A tyrosine on one helix of a Clostridium acetyltransferase marks this binding site, which stretches from two neighbouring glutamates to a proline-bearing loop.

Target sequence: MNIELTSNDLTIAEFSKLRSSVNLSSLLEEQIYKALSNSLYTVCARHNEEAVGMGRLVGDGAYVYYLQNINVDPKYQGKGIGRMIIDNLIKYIEENKIPDTSVMILLMSSKGSEEFYEKFGFRRRPNDNEGCGMIMNL

Starting minibinder, 77 residues: SKEEMAQIRVEKAALEAQKAAVEARLARVLERAKKAGEGKLDDATKLEVRRIKLEYNYLEREINKLKLRLQYIESKQ

Co-folded model of the target and the binder:
């Protein structure tokens, strides 16, 4: 199976479709437009030009990078596409960060995906020295 | 509006031309480094390549914002 990664070309329609494919809630088109426009970077995994997976980076471009919307269409899961996406996002950060500085890369893992992300070097919180993640819905 | 979309396409084309120029500059820098010595870039060349890649990424993001704006305007029609 030939999967091609493309950068910064994820469309509003593709983003919406991939979210729907993994049963995420719908967003208004205006929310999607603003989210994609304000992302540092997006990657799309394509099979025969069709978007089958995505990932995006949110952050300040300097020391905080938040991985968002790491989603692969269920029909294409289990084929290493998620790994390709994460590797691509990390490579982008390595190439674009300020040289000789430390950066923080964070994400909110879906339940059951924690071990997948640990393979890339992410660590879980809480632990003896770090509190849990905190979210609020408005 | 049709006028807003036409203006966006003009701006996008200008940024695409700038991105092409940046790509050409990167190619020239890498070619010069290759002639000077195989394998490794010296520190000054590494910094120049990094700056050019950052400029490329900036232009790519700006182009993408215009593409998204066109998509959004069309979706409201």
């Amino acid at each position: 199976m030939n999967i091609e990664l493309t950068s910064n070309d994820l469309t509003i329609a593709e983003f919406s479709k991939l979210r729907s494919s993994v049963n995420l809630s719908s967003l208004l088109e205006e929310q999607i437009y603003k989210a994609l426009s304000n992302s540092l970077y997006t990657v799309c995994a394509r099979h025969n030009e069709e978007a089958v997976g995505m990932g995006r980076l949110v952050g300040d471009g300097a020391y905080v990078y938040y991985l968002q919307n790491i989603n692969v269409d269920p029909k294409y899961q289990g084929k290493g596409i998620g790994r390709m996406i994460i590797d691509n996002l990390i490579k982008y950060i390595e190439e674009n960060k300020i040289p000789d500085t430390s950066v923080m890369i964070l994400l909110m893992s879906s339940k059951g995906s924690e071990e997948f992300y640990e393979k890339f070097g992410f660590r879980r919180r809480p632990n003896d020295n770090e509190g849990c993640g905190m979210i609020m819905n408005l | 509006s049709k006028e807003e979309m036409a203006q966006i396409r003009v701006e996008k084309a200008a940024l695409e031309a700038q991105k092409a120029a940046v790509e050409a500059r990167l190619a020239r820098v890498l070619e010069r480094a290759k002639k000077a010595g195989e394998g490794k870039l010296d520190d000054a060349t590494k910094l120049e390549v990094r700056r050019i890649k950052l400029e490329y990424n900036y232009l790519e993001r700006e182009i993408n914002k215009l593409k998204l704006r066109l998509q959004y305007i069309e979706s409201k029609q």

All structures and binding effects here are computed predictions; nothing has been measured. The binder meets the target through its second helix. Each step makes one or more swaps in the template, the best binder so far, which changes only when a variant beats it.

After Arg50→Ala/Lys65→Asn/Leu68→Asn/Arg69→Lys, does the binder bind more or less avidly?

Prediction: Far less avidly, it seems. The original residues rest on target Pro99, Ser37, Leu36 and Tyr33. Making binder Leu68 polar may spoil hydrophobic packing, but the variant cannot be placed reliably, and no single swap can be blamed.

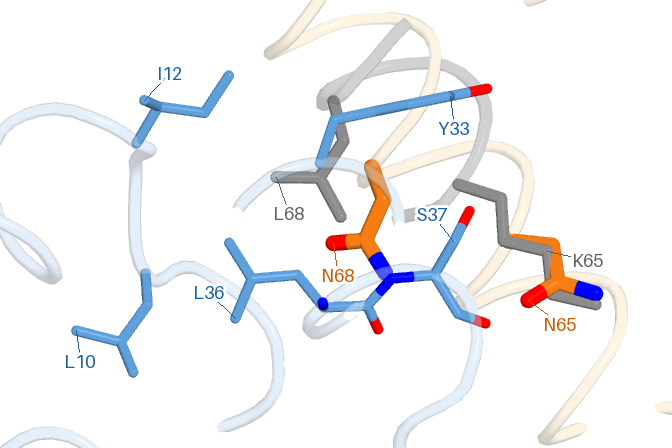
Leu68→Asn/Lys65→Asn, with old side chains gray, new ones orange, and target Tyr33, Leu36 and Ser37 blue. Here and below, any dashes link polar atoms that lie close in one sampled model; the text follows the consensus of the predictions, so the two can differ.

What is the effect of Glu60→Gln on binding?

Prediction: Unfavourable; binding suffers. Glutamine still lies against target Asn8 but loses glutamate's hydrogen bond to it, perhaps because a neutral amide is a weaker acceptor than a carboxylate.

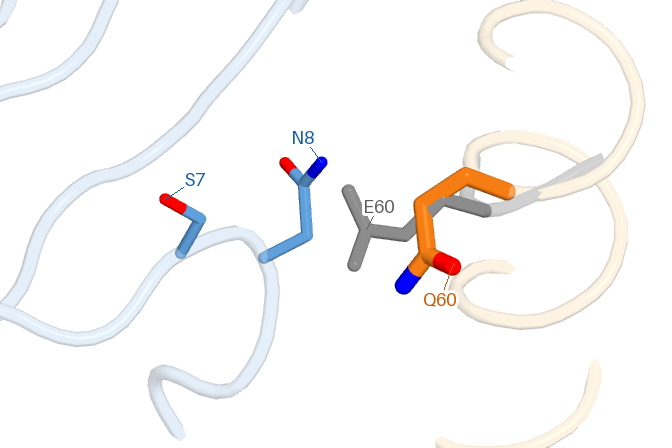
Glu60→Gln beside target Ser7 and Asn8.

Does the Arg50→His/Arg69→His/Gln71→Met/Tyr72→Gln variant hold the target more tightly?

Prediction: Seemingly not; its grip loosens greatly. In the template, Gln71 hydrogen-bonds to the backbone of target Ile12, and Tyr72 covers target Glu29, Glu30 and Tyr33. Both interactions may suffer, though no dependable complex emerges to show it.

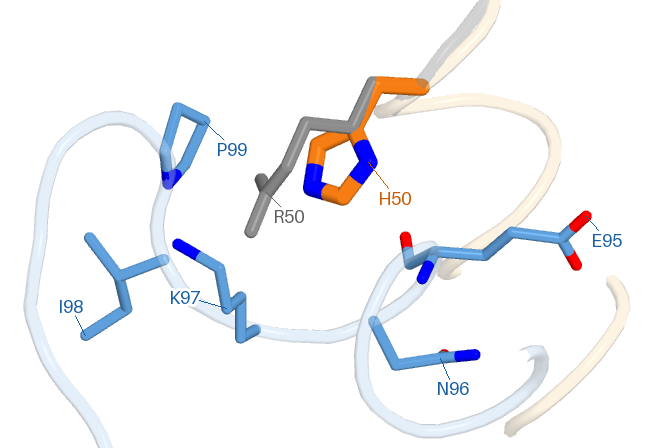
Arg50→His, overlaid on the earlier pose, near target Lys97, Ile98 and Pro99.

True or false: would Arg50→Val/Asn64→Tyr/Leu68→Met/Gln71→His outperform the template?

Prediction: False; it would bind far more weakly. Binder Asn64 originally sits against target Asn8, and binder Leu68 against target Tyr33, Leu36 and Ser37. Larger or longer replacements might fit poorly, but the new contacts are too uncertain to say.

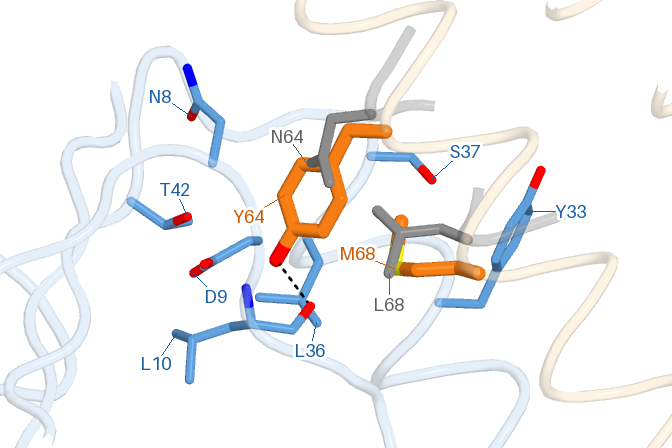
Leu68→Met/Asn64→Tyr with target Asn8, Tyr33, Leu36 and Ser37.

How does Arg50→Tyr look for binding?

Prediction: Promising; binding improves. Arginine rests only on target Pro99, whereas tyrosine spans Lys97, Ile98 and Pro99, suggesting that a broad ring suits this loop. Binder Lys46 gains a salt bridge to target Asp100, and binder Lys53 a hydrogen bond to the target's Glu95 backbone. Against that, binder Asp43 nears the like-charged Asp100, and binder Asn64 eases off target Asn8. This variant becomes the template.

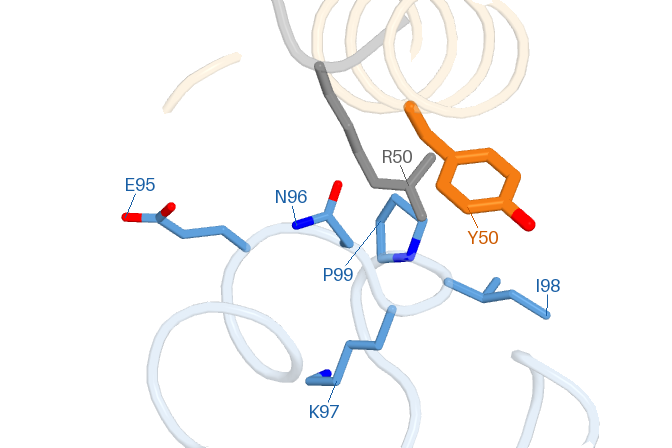
Arg50→Tyr beside target Lys97, Ile98 and Pro99.

After Arg69→Trp, is binding more or less avid?

Prediction: Apparently neither; it looks unchanged. Both side chains lean on target Tyr33, and the large ring finds no additional partner. The template keeps Arg69.

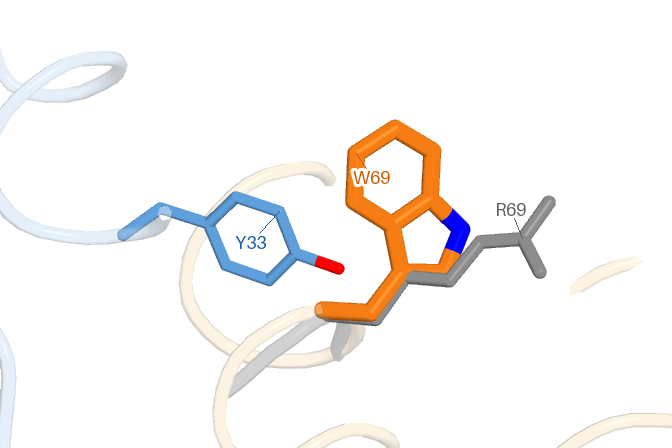
Arg69→Trp beside target Tyr33.

How would you characterise the effect of Arg61→Lys/Asn64→Ser/Lys65→Gln/Tyr72→Phe?

Prediction: Unfavourable; binding weakens. Phenylalanine keeps tyrosine's partners, glutamine adds a hydrogen bond to the target's Ser37 backbone, and binder position 64 stays peripheral. Lysine, however, loses arginine's packing against target Leu40, one possible cause among the four swaps.

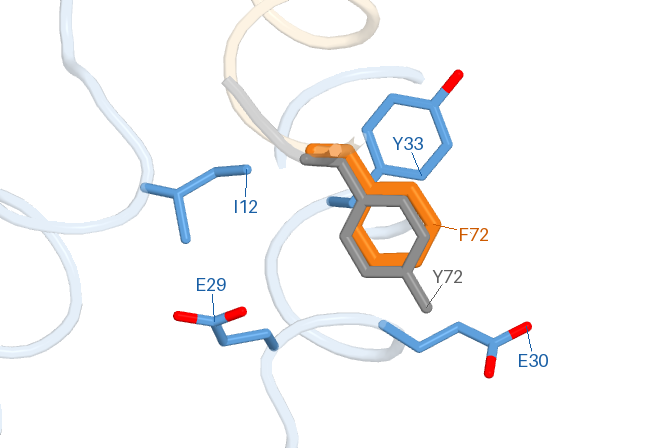
Tyr72→Phe with target Glu29, Glu30 and Tyr33.

Does the Tyr72→Asn variant hold on more tightly?

Prediction: Seemingly not; its grip is far looser. Tyrosine lies across target Glu29, Glu30 and Tyr33, while asparagine only grazes Ile12 and the two glutamates. It is probably too short and polar to cover this patch.

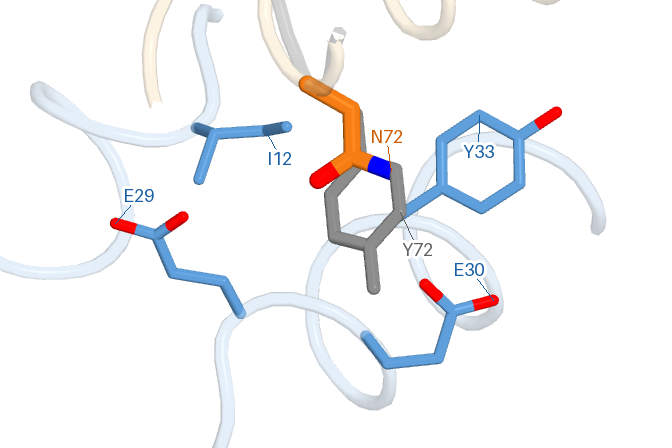
Tyr72→Asn with target Ile12, Glu29, Glu30 and Tyr33.

True or false: would Lys53→His/Glu60→Ser/Lys65→Leu/Tyr72→Gly bind better than the template?

Prediction: False; it would fall far short. The swaps endanger the hydrogen bond to target Glu95 and packing on target Asn8 and Ser37, while glycine offers target Tyr33 no side chain. Without a trustworthy bound structure, the cause remains open.

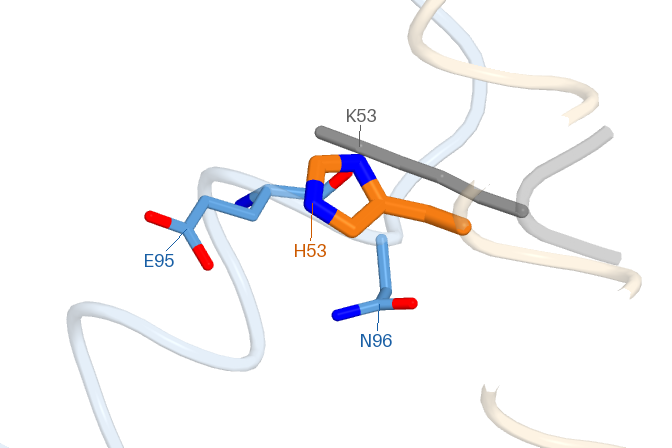
Lys53→His near target Glu95 and Asn96.

How does Asp43→Arg/Glu60→Ser/Arg69→Met/Gln71→His look for binding?

Prediction: Poor; binding deteriorates sharply. Arginine turns the repulsion with target Asp100 into a salt bridge, and binder Leu47 reaches target Pro99. But histidine loses the hydrogen bond to target Ile12, and serine and methionine merely brush target Asn8 and Tyr33. Binder Tyr72 also slips off target Glu29 and Tyr33, and binder Ser75 loses its bond to Glu29. Losses at one end seem to outweigh gains at the other.

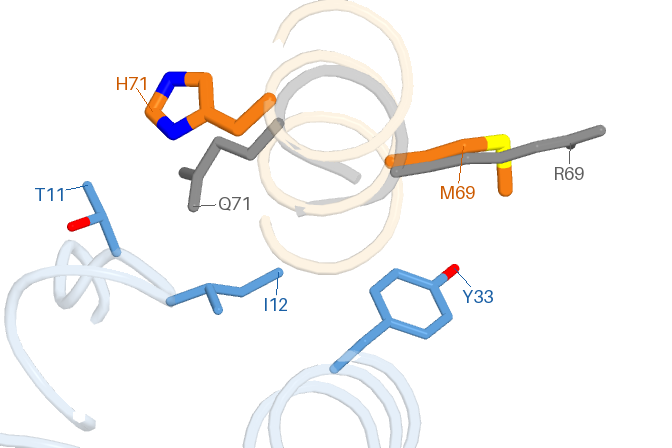
Gln71→His/Arg69→Met with target Thr11, Ile12 and Tyr33.

After Tyr50→Lys/Asn57→Asp/Arg61→Lys/Arg69→Asn, does the binder bind more or less avidly?

Prediction: Much less avidly, it seems. The ring against the target's Pro99 loop is removed, and the partners of target Asn96, Leu40 and Tyr33 all change. Any of these could matter, and where the variant sits is unclear.

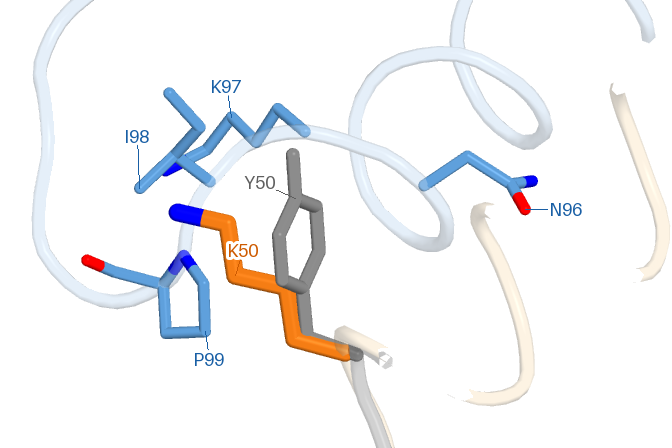
Tyr50→Lys, overlaid on the earlier pose, near target Lys97, Ile98 and Pro99.

What effect does Val29→Ala/Thr45→Ser/Leu47→Ala/Tyr72→Met have on binding?

Prediction: Favourable; binding improves. Methionine keeps contact with target Glu29 and Tyr33 and trades Glu30 for Ile12, plausibly a better partner for a flexible, nonpolar chain. Binder positions 29, on the first helix, and 45 and 47, on the second, make no lasting target contact before or after. They could still act indirectly, so methionine cannot take sole credit. All four swaps enter the template.

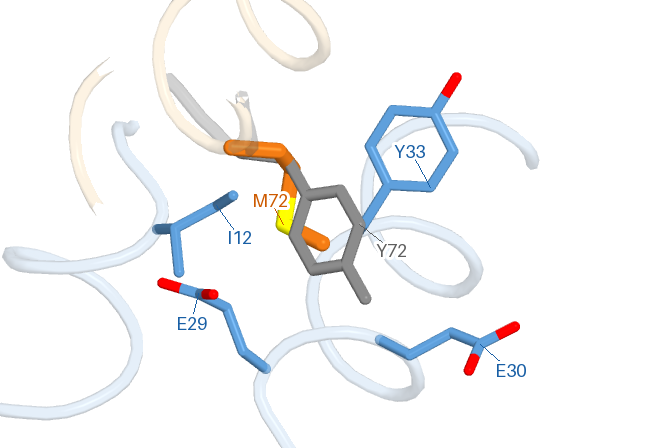
Tyr72→Met with target Ile12, Glu29, Glu30 and Tyr33.

Does the Lys53→Val variant grip the target more tightly?

Prediction: Seemingly not; its hold loosens. Valine touches target Asn96, but its side chain cannot replace lysine's hydrogen bond to the target's Glu95 backbone, which is probably worth more.

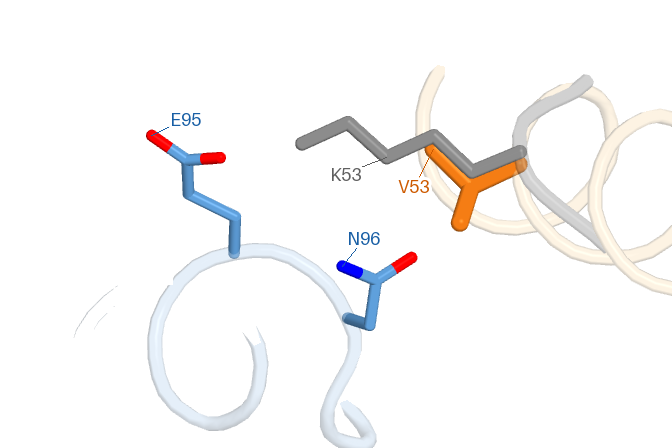
Lys53→Val beside target Glu95 and Asn96.

True or false: would Tyr50→Phe/Arg61→Ala/Asn64→Ser/Met72→Gly outperform the template?

Prediction: False; it would underperform badly. Binder Arg61 and Asn64 hardly reach the target in this template, so suspicion falls on losing methionine's cover of target Ile12, Glu29 and Tyr33. No reliable placement of the variant is available to confirm that.

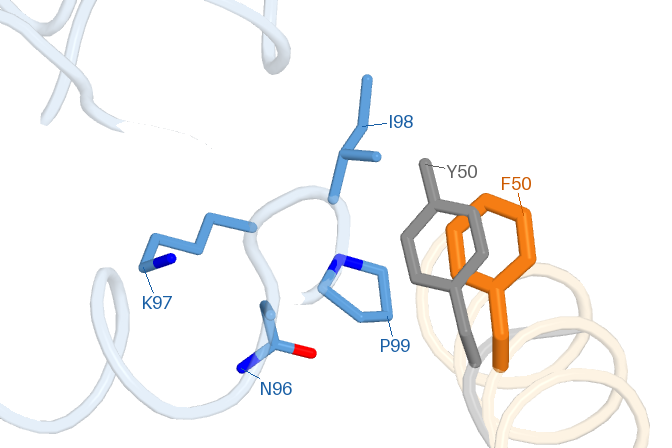
Tyr50→Phe, overlaid on the earlier pose, near target Lys97, Ile98 and Pro99.

How does Leu68→Tyr look for binding?

Prediction: Poor; binding deteriorates. Tyrosine retains leucine's contacts with target Ile12, Tyr33, Leu36 and Ser37 and adds a hydrogen bond to the target's Leu10 backbone. Binder Gln71 gains packing on target Ile12, but binder Lys76 loses a salt bridge to target Glu29. The contacts do not clearly explain the decline; the bulkier ring may shift the helix.

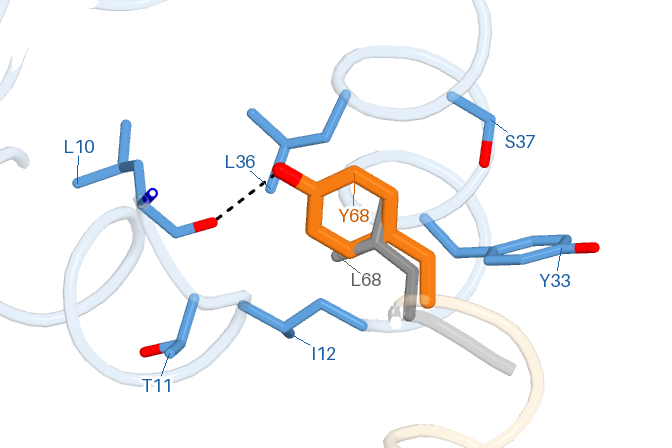
Leu68→Tyr among target Leu10, Ile12, Tyr33, Leu36 and Ser37.

After Tyr50→Glu, is binding more or less avid?

Prediction: Far less avid, it seems. Glutamate keeps target Pro99 but lets go of Lys97 and Ile98. Binder Lys46 leaves Pro99 and binder Lys76 loses its salt bridge, although binder Asp43 escapes target Asp100. A charged chain seems a poor substitute for the ring's flat surface.

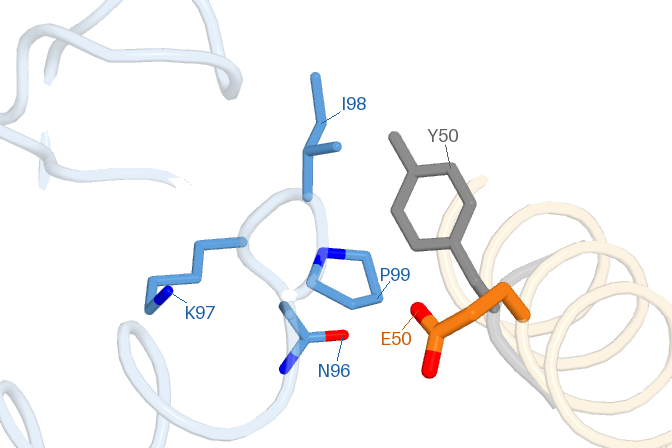
Tyr50→Glu beside target Lys97, Ile98 and Pro99.

How would you characterise Tyr50→Phe/Glu60→Asp/Leu68→Ile/Arg69→Asp?

Prediction: Very unfavourable; binding suffers greatly. Phenylalanine preserves the loop contacts, and the aspartates hydrogen-bond to target Asn8 and Tyr33. Yet isoleucine misses target Ile12, arginine's packing on Tyr33 disappears, and binder Lys76 parts from target Glu29. The new bonds apparently fail to compensate.

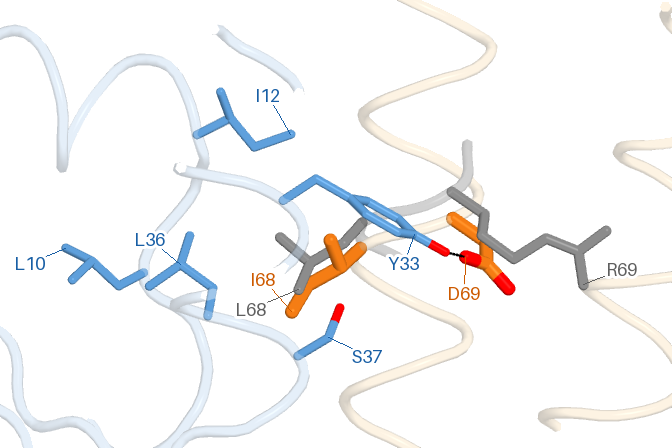
Leu68→Ile/Arg69→Asp with target Ile12, Tyr33, Leu36 and Ser37.

Does the Lys53→Arg variant hold on more tightly?

Prediction: Seemingly not; its grip stays similar. Arginine preserves the hydrogen bond to the target's Glu95 backbone, and extra packing on Glu95 and Asn96 brings no evident benefit. The template keeps Lys53.

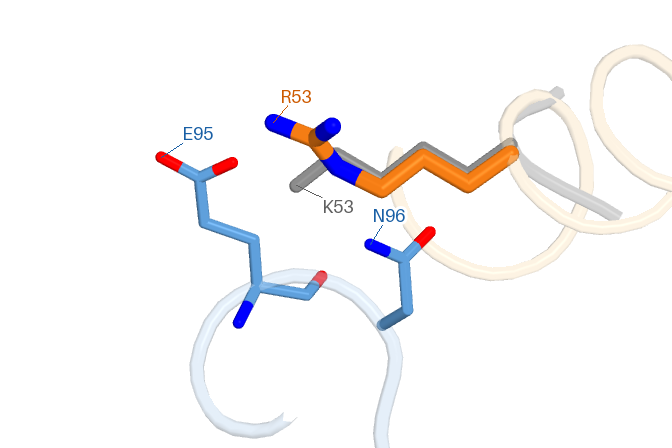
Lys53→Arg beside target Glu95 and Asn96.

The best design overall carries Val29→Ala/Thr45→Ser/Leu47→Ala/Arg50→Tyr/Tyr72→Met. It has a confidently modelled interface and is predicted to bind far better than the starting binder.

Final sequence: SKEEMAQIRVEKAALEAQKAAVEARLARALERAKKAGEGKLDDASKAEVYRIKLEYNYLEREINKLKLRLQMIESKQ

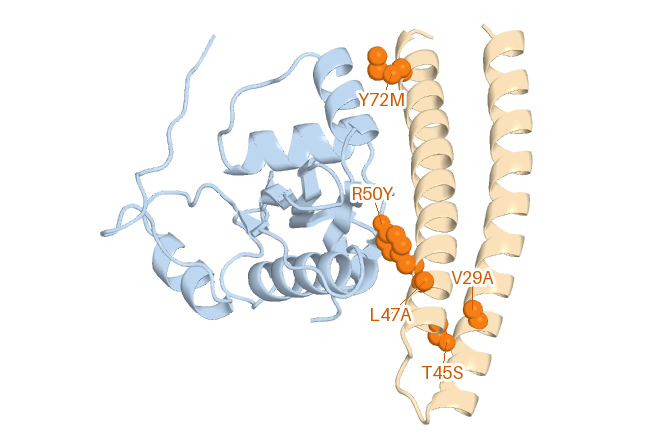
The final complex, target pale blue and binder pale orange, with side chains that differ from the start as orange spheres.

The predictions favour a helix anchored at both ends of the site. At the target's Lys97–Pro99 loop, they prefer a ring at binder position 50, with tyrosine the best supported. Nearby, binder position 53 suits a long hydrogen-bond donor, lysine or arginine, for the target's Glu95 backbone. Binder Asn57 and Lys46 add polar links to target Asn96 and Asp100.

Around target Ile12 and Tyr33, they favour leucine at binder position 68 and a sizeable, largely nonpolar residue such as methionine at 72. Binder Gln71 bonds to the target's Ile12 backbone, and binder Ser75 and Lys76 engage target Glu29, though none of these three is tested alone. Binder position 69 accepts arginine or tryptophan against target Tyr33.

The predictions discourage glutamate at binder position 50, valine at 53, tyrosine at 68 and small residues at 72, as well as gaining a hydrogen bond or salt bridge at the expense of existing packing.